The target was an S24 family peptidase from Rhodobacterales.

Target sequence: MRHSLKASPSQLRIMHVEGDSMAPTLLNGDTVLVDMARRAPNPPGIFVLDDGIGLVAKRLEHIPNSDPPGVRVISDNKHYPEYERTADEIHIVGRIRWFAREI

Starting minibinder sequence: SEEENFEYAAELEKLLDKLENGEMVFGPLEEDEEEIIEFIEELEALLEEEEEEEEEEESEERRLRRRFLRTLIRLARRNPDVMKMGKVRA

A model of the two together, with the target as the first chain:
């Protein structure tokens, strides 16, 4: 993910997808609308995370019956590994709700 | 800074031009039909917020944000799942 654009004074942001870790769901060059008011991993969905180095897009699923609460972090491109994190290890920027893709 | 504002506005205008000209696919990312309608309602509420402020002179950024919101609402309402449900507002 690179460069974000403020779409309004509210919680919506425009971001550009770099790379292929979420292919075929999100492709390199896609534009996404990120809802920064939705930072909980429920219901499951695709989110922008801040991993300390930069912004990445990942699919998140709550791990049932986990203590401390855990989240499964998934790349839709199966060449990338999935992993698990606790809630305090992950920084969710927002939920990706819509996308735009050049024809 | 002014360089950041110019680059931001130009990038948003470029995106808006492509969306308005039909050069992009635009759609929900794995959302059900009710969430699409809720999203449209959220966009409409944001547009109303932009219109509540009384200003003698409109900034370019505010004009672009309103154009963006109007464009998104129009495109979201034309989404097949929304059109299948028939209505966005009563």
């Amino acid at each position: 993910m690179r460069h974000s654009l403020k779409a309004s004074p509210s919680q919506l942001r425009i971001m550009h997808v770099e790379g292929d870790s979420m292919a075929p769901t999100l492709l390199n060059g896609d534009t996404v609308l990120v809802d920064m008011a939705r930072r909980a991993p429920n219901p499951p969905g695709i989110f922008v995370l801040d991993d300390g180095i930069g912004l990445v897009a990942k699919r998140l699923e709550h791990i049932p019956n986990s203590d401390p609460p855990g989240v499964r972090v998934i790349s839709d491109n199966k060449h990338y590994p999935e992993y698990e994190r606790t809630a305090d290890e992950i920084h969710i920027v927002g939920r990706i709700r819509w996308f735009a893709r050049e024809i | 800074s002014e360089e950041e504002n110019f680059e931001y506005a130009a990038e948003l205008e470029k995106l808006l031009d492509k969306l308005e000209n039909g050069e992009m696919v635009f759609g929900p990312l794995e959302e059900d039909e009710e969430e699409i309608i809720e999203f449209i309602e959220e966009l409409e509420a944001l547009l109303e917020e932009e219109e509540e402020e009384e200003e003698e002179e409109e900034s370019e950024e505010r004009r672009l944000r309103r154009r963006f919101l109007r464009t998104l609402i129009r495109l979201a309402r034309r989404n097949p799942d929304v059109m299948k449900m028939g209505k966005v507002r009563a």

Nothing was measured in the laboratory; all structures and outcomes were computed predictions.

Were E42D+R65H adopted in the starting binder, the target was predicted to be held about equally tightly. In binder helix 2, D42 kept the salt bridges to target R38 and R97, still near the like-charged D35. In helix 3, H65 touched only P9 of the target's A7–P9 loop segment, which arginine had spanned, suggesting that the lost contacts mattered little. The starting design remained the current lead.

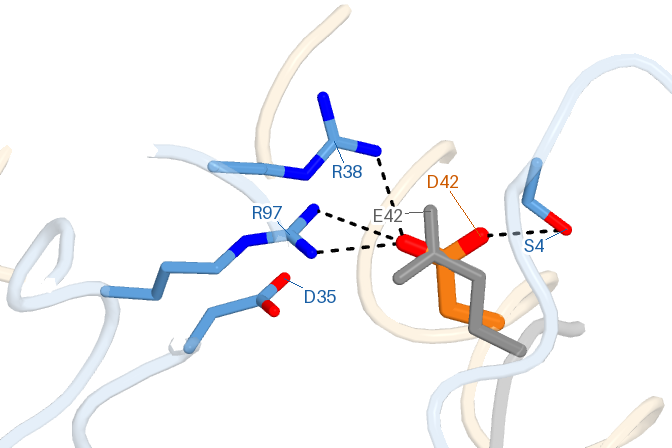
E42D near target D35, R38 and R97, with the old side chain gray, the new one orange and target residues blue. Only one of the repeated predictions is pictured each time, with dashes for its possible hydrogen bonds; some don't hold up in repeat predictions, and the text doesn't count them.

The predicted effect of E50D+L72Y on binding was strongly unfavorable. Binder position 50, in helix 2, had no stable target contact in either form. In helix 3, L72 had grazed target L33, whereas tyrosine lay against target W98. The binder shifted and its A76 lost contact with that tryptophan, possibly through crowding by the larger ring.

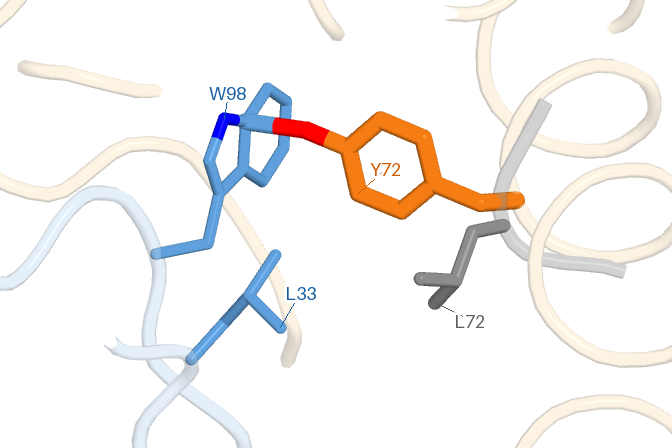
L72Y with target L33 and W98.

With M24A+I36Y, the binder was expected to bind far less tightly. M24, on the binder's strand, had rested against target A100, R101 and E102, but alanine only skimmed the target. Y36 in helix 2 retained contact with target W98, and the pose moved. Lost methionine packing or added tyrosine bulk could each have contributed.

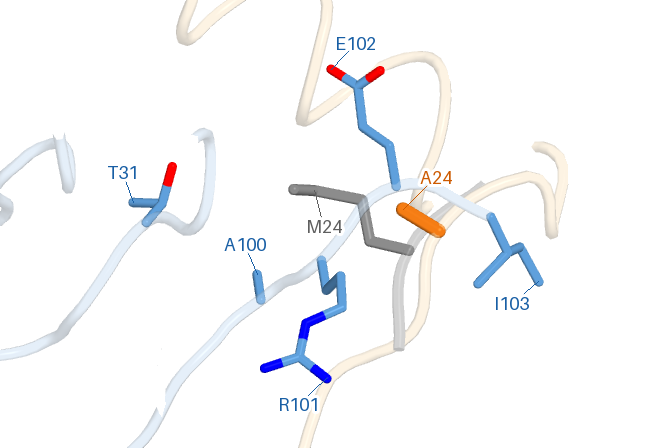
M24A with target A100, R101, E102 and I103.

Had M24Q+L29H been adopted, the modelled hold on the target would have been much weaker. Binder loop residue L29 had nestled against target L26, I46 and I96, so this candidate made both it and M24 more polar. No reliable pose emerged, leaving the new contacts unknown.

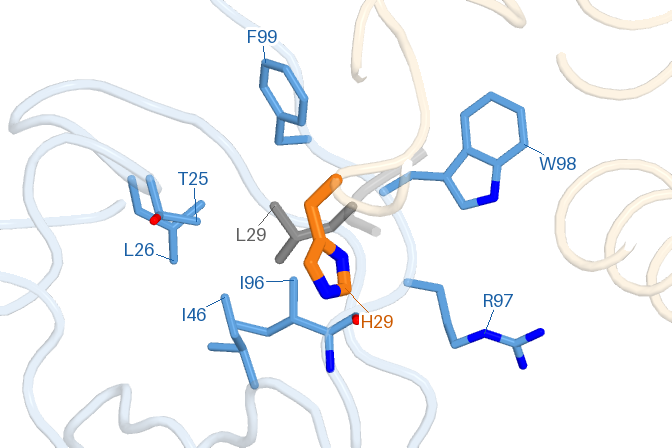
L29H with target L26, I46, I96 and R97.

For F26M+I36L, the computed effect on binding was highly unfavorable. Binder F26, on the strand, and I36 had both leaned on target W98. M26 still did, but L36 scarcely reached it, and binder E30 lost its salt bridge to target R59. Both replacements were hydrophobic, suggesting that shape mattered around this tryptophan.

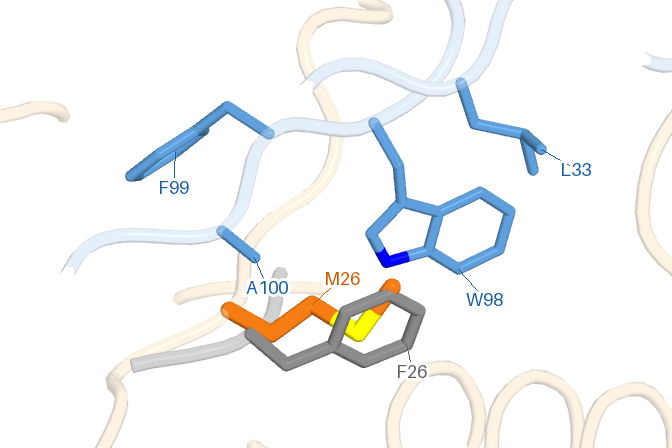
F26M with target L33, W98, F99 and A100.

With Y8Q+L29Y, much weaker binding was expected. Q8, in binder helix 1, kept the contact with target L5 and added S4. Binder Y29 met target T25, I46, I96 and R97 and hydrogen-bonded to the backbones of I46 and I96. However, the pose changed and binder E30 parted from target R59, so the ring may have fitted only by displacing its surroundings.

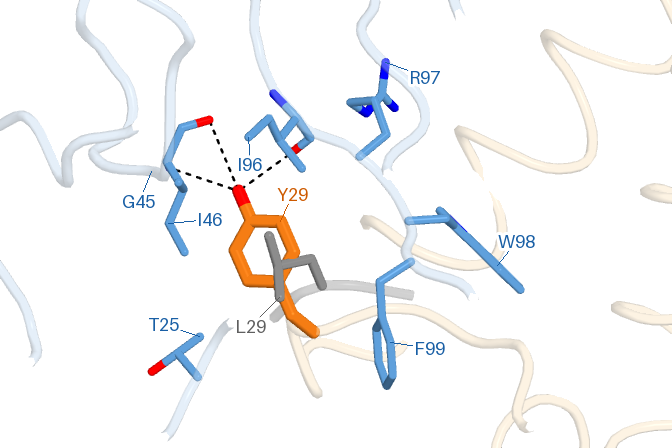
L29Y with target T25, I46, I96 and R97.

Were E11D+G27M adopted, the target was predicted to be held more tightly. Shortening binder residue 11 in helix 1 removed its hydrogen bond to target H16. On the strand, M27 preserved glycine's backbone hydrogen bond to target F99 and added side-chain packing against it. Binder V25 and L29 also gained packing with target R101 and F99, respectively. Covering the aromatic residue with a flexible, nonpolar side chain was the likelier benefit, although neither mutation was tested alone. This candidate became the current lead.

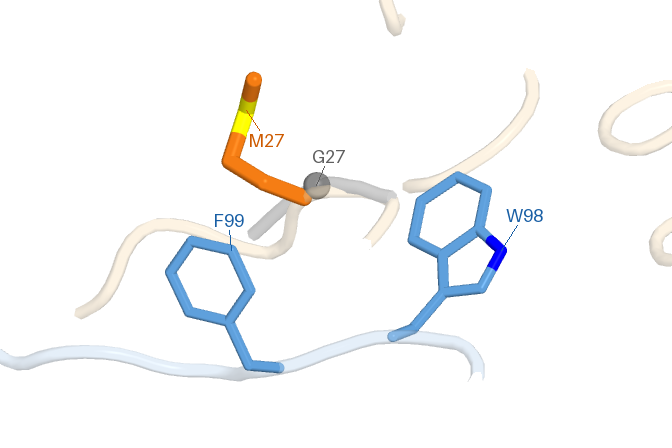
G27M with target W98 and F99.

The predicted effect of E23D+F26Y on the new lead's binding was strongly unfavorable. Binder loop residue 23 kept its backbone hydrogen bond to target I103, and Y26 stayed against target W98, yet the binder repositioned. The contacts did not explain the loss, though tyrosine's hydroxyl may have been poorly suited to this nonpolar site.

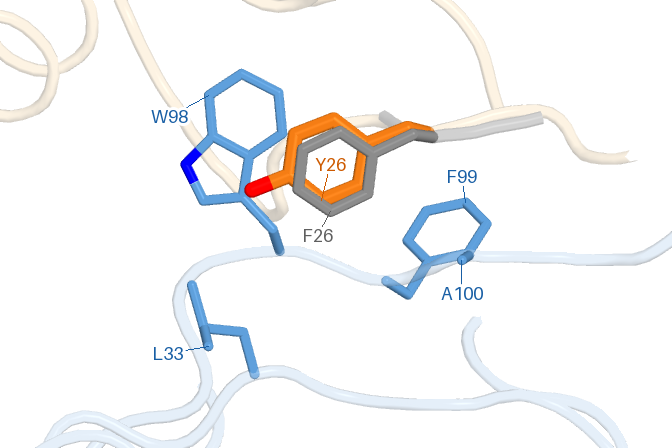
F26Y with target L33, W98, F99 and A100.

With F26M alone, the binder was expected to bind less tightly. Methionine reached target L33 and A100 as well as W98, but binder I36 lost target W98, V25 lost its packing with target R101, and E42 lost its salt bridge to target R97. The rigid phenyl ring may have supported the surrounding interface in a way that a flexible chain could not.

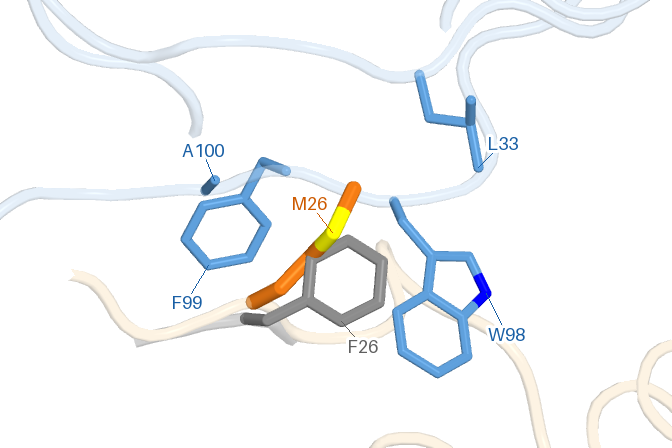
F26M beside target L33, W98 and A100.

Had Y8I been adopted, the modelled hold on the target would have been about the same. In the current lead, binder Y8 only brushed target R13, whereas isoleucine lay along target H3, S4 and L5. These contacts near the target's N terminus apparently offered no net gain, and tyrosine was retained.

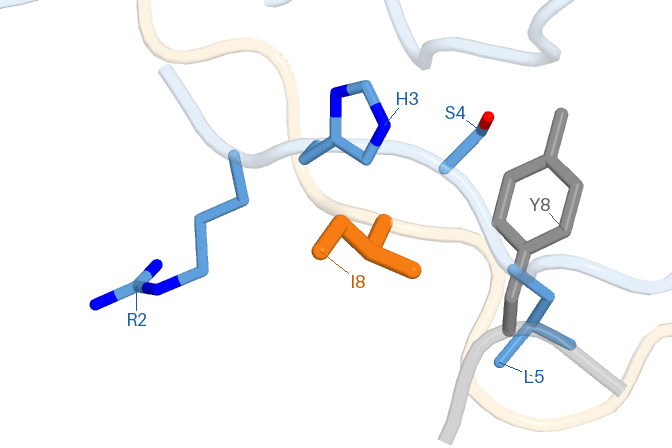
Y8I with target H3, S4 and L5, the old binder superimposed on the new pose.

For E4A, the computed effect on binding was essentially null. E4, early in binder helix 1, had touched target R2, while alanine made no persistent contact. That interaction appeared dispensable, and the current lead was unchanged.

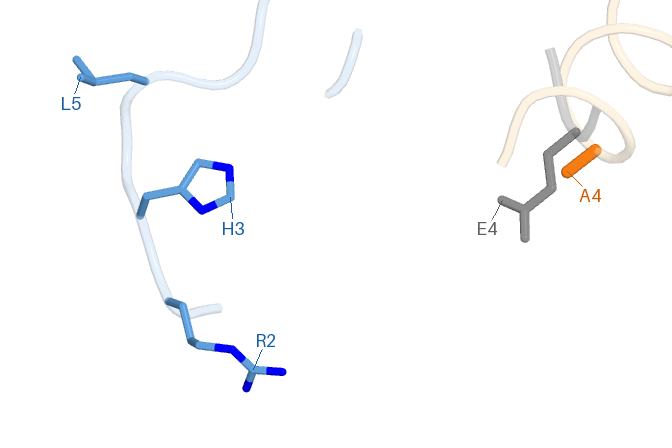
E4A with target R2, H3 and L5.

With F26I+P28F, the binder was expected to bind far less tightly. Both binder strand positions still contacted target W98, now joined by binder F68 and L72. However, the pose shifted, separating binder L29 from target L26 and binder E30 from target R59. Additional contact around the tryptophan seemingly could not replace the original fit.

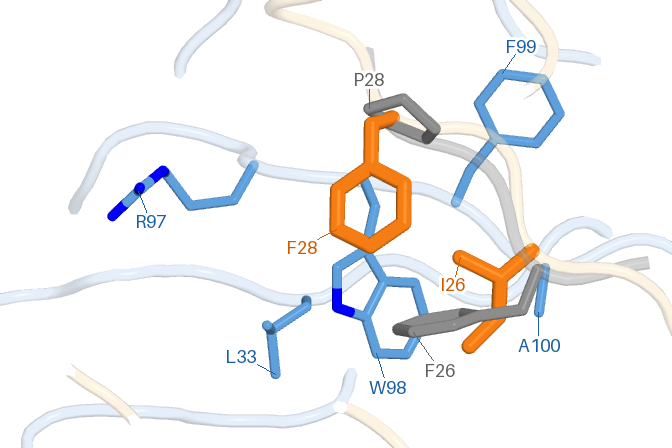
F26I+P28F with target L33, R97, W98 and F99.

Were V25Y+F26Y adopted, the target was predicted to be held much more weakly. Binder strand residue 25 kept its backbone hydrogen bond to target R101, but its packing moved from target R101 and I103 to F99. Binder Y26 remained on target W98, while binder P28 left it as the pose changed. This was consistent with tyrosine being unsuitable at position 26, although V25Y could also have contributed.

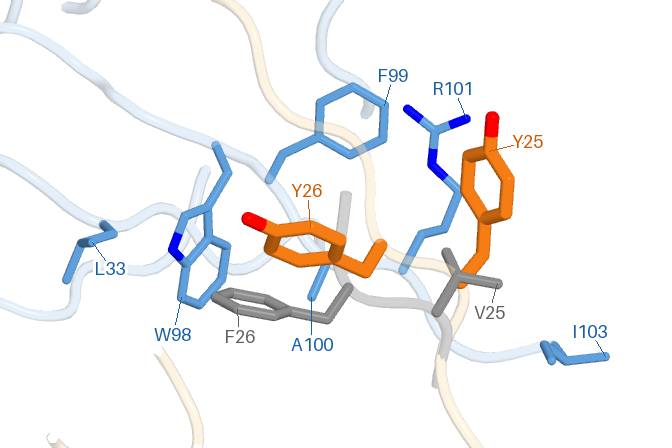
V25Y+F26Y with target W98, F99, R101 and I103.

The predicted effect of F6E on binding was favorable. Neither side chain at this position in binder helix 1 made lasting contact with the target. Elsewhere, hydrogen bonds appeared from binder D11 to target H16 and from binder E31 to target W98. The benefit was presumably indirect, perhaps because glutamate suited the helix's N-terminal end better than phenylalanine. F6E joined E11D+G27M in the current lead.

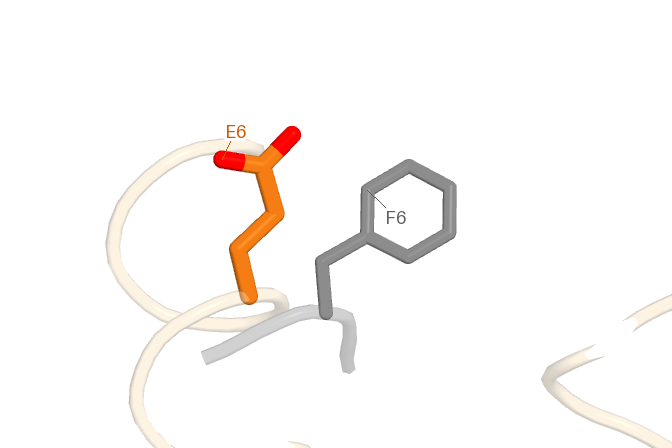
F6E, with no target residue close enough to be drawn.

With K18M+L19Y, much weaker binding was expected. In binder helix 1, M18 still touched target E102 but could not reproduce lysine's salt bridge, and Y19 lost leucine's marginal contact with target A100. Binder E42 also lost its salt bridges to target R38 and R97. Lost charge pairing was a plausible cause, but the mutations were not separated.

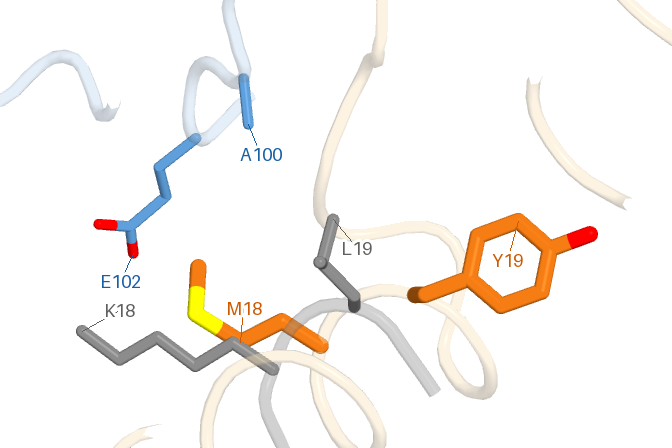
K18M+L19Y with target A100 and E102.

Had E30Q been adopted, the modelled hold on the target would have barely changed. Binder loop residue E30 had paired with target R59 while lying near the negatively charged target D76; glutamine merely grazed target G45. Removing an attraction and a repulsion together may have balanced out. The mutation was not carried forward.

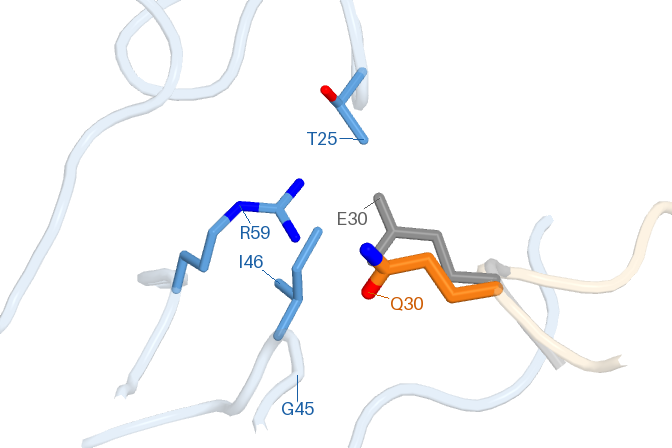
E30Q with target G45 and R59.

For D11I+F68E, the computed effect on binding was highly unfavorable. Binder I11 lost aspartate's hydrogen bond to target H16. In helix 3, F68 had covered target I14 and L33, whereas glutamate only just reached target L12. Binder L15 also lost target I14 and T31. Placing a charge at this hydrophobic patch seemed the likelier cause, since an earlier lead had tolerated losing the histidine bond.

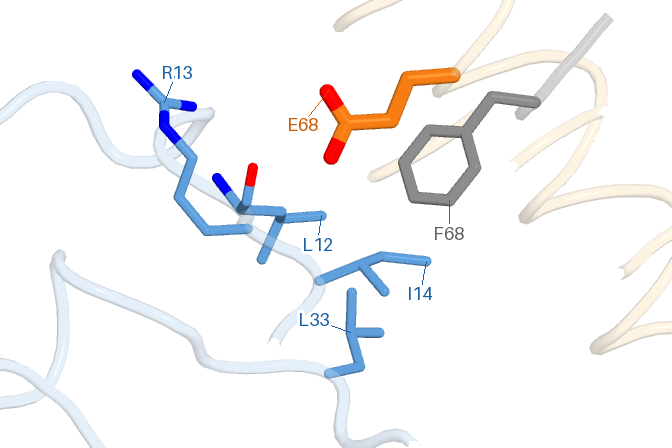
F68E with target L12, I14 and L33.

With L29N+D32T, the binder was expected to bind more tightly. N29 gave up leucine's packing with target L26, I46, I96 and F99, but hydrogen-bonded to the backbone of target I96 and lay against target R97, keeping its backbone bond there. Binder loop position 32 had no stable target contact before or after. Binder N5 and Y8 also gained contacts with the target's L5–A7 segment. A compact amide may have suited the backbone at the strand edge, although its contribution was not isolated. Both mutations were kept.

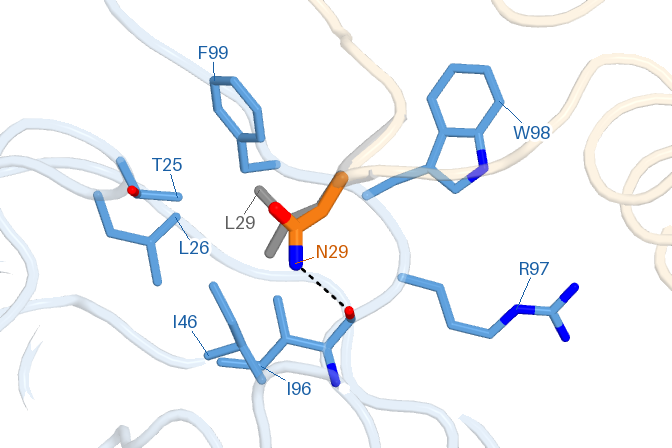
L29N with target L26, I46, I96 and R97.

The best design overall carried F6E+E11D+G27M+L29N+D32T. Its interface was modelled with confidence, and it was predicted to bind far more tightly than the starting design.

Final sequence: SEEENEEYAADLEKLLDKLENGEMVFMPNEETEEEIIEFIEELEALLEEEEEEEEEEESEERRLRRRFLRTLIRLARRNPDVMKMGKVRA

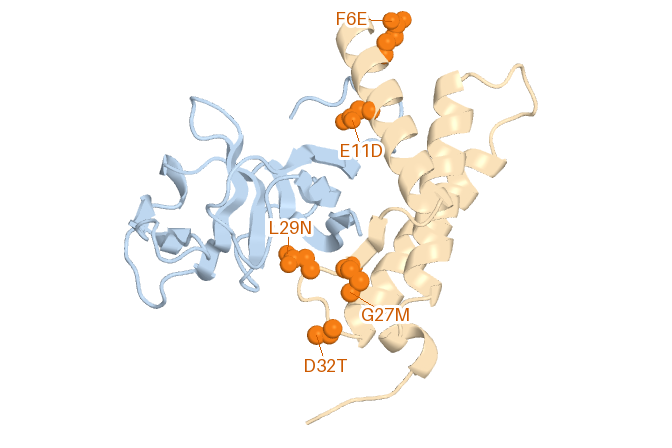
The final complex, with the target pale blue, the binder pale orange and side chains that differ from the start as orange spheres.

Overall, the predictions favored a binder whose residues 23, 25, 27 and 29 paired through their backbones with target I103, R101, F99 and R97. Along this segment, the preferred side chains were methionine at 24 and 27, valine at 25, asparagine at 29 and, most directly supported, phenylalanine at 26. Binder F26, P28, I36, F39 and A76 formed a nonpolar surround for target W98, while binder L12, L15 and F68 covered target I14. Around this core, the favored designs kept a positive residue at binder 18 opposite target E102, an acidic one at 42 opposite target R38 and R97, and glutamate at the noncontacting position 6.

The predictions disfavored every tested replacement of binder F26. On the less certain evidence of paired mutations, they also argued against larger rings at binder 25, 28, 29, 36 or 72, a small or polar residue at 24, loss of the charge at 18, and a charge at 68. They tended to reward new contacts only when the existing pose was preserved.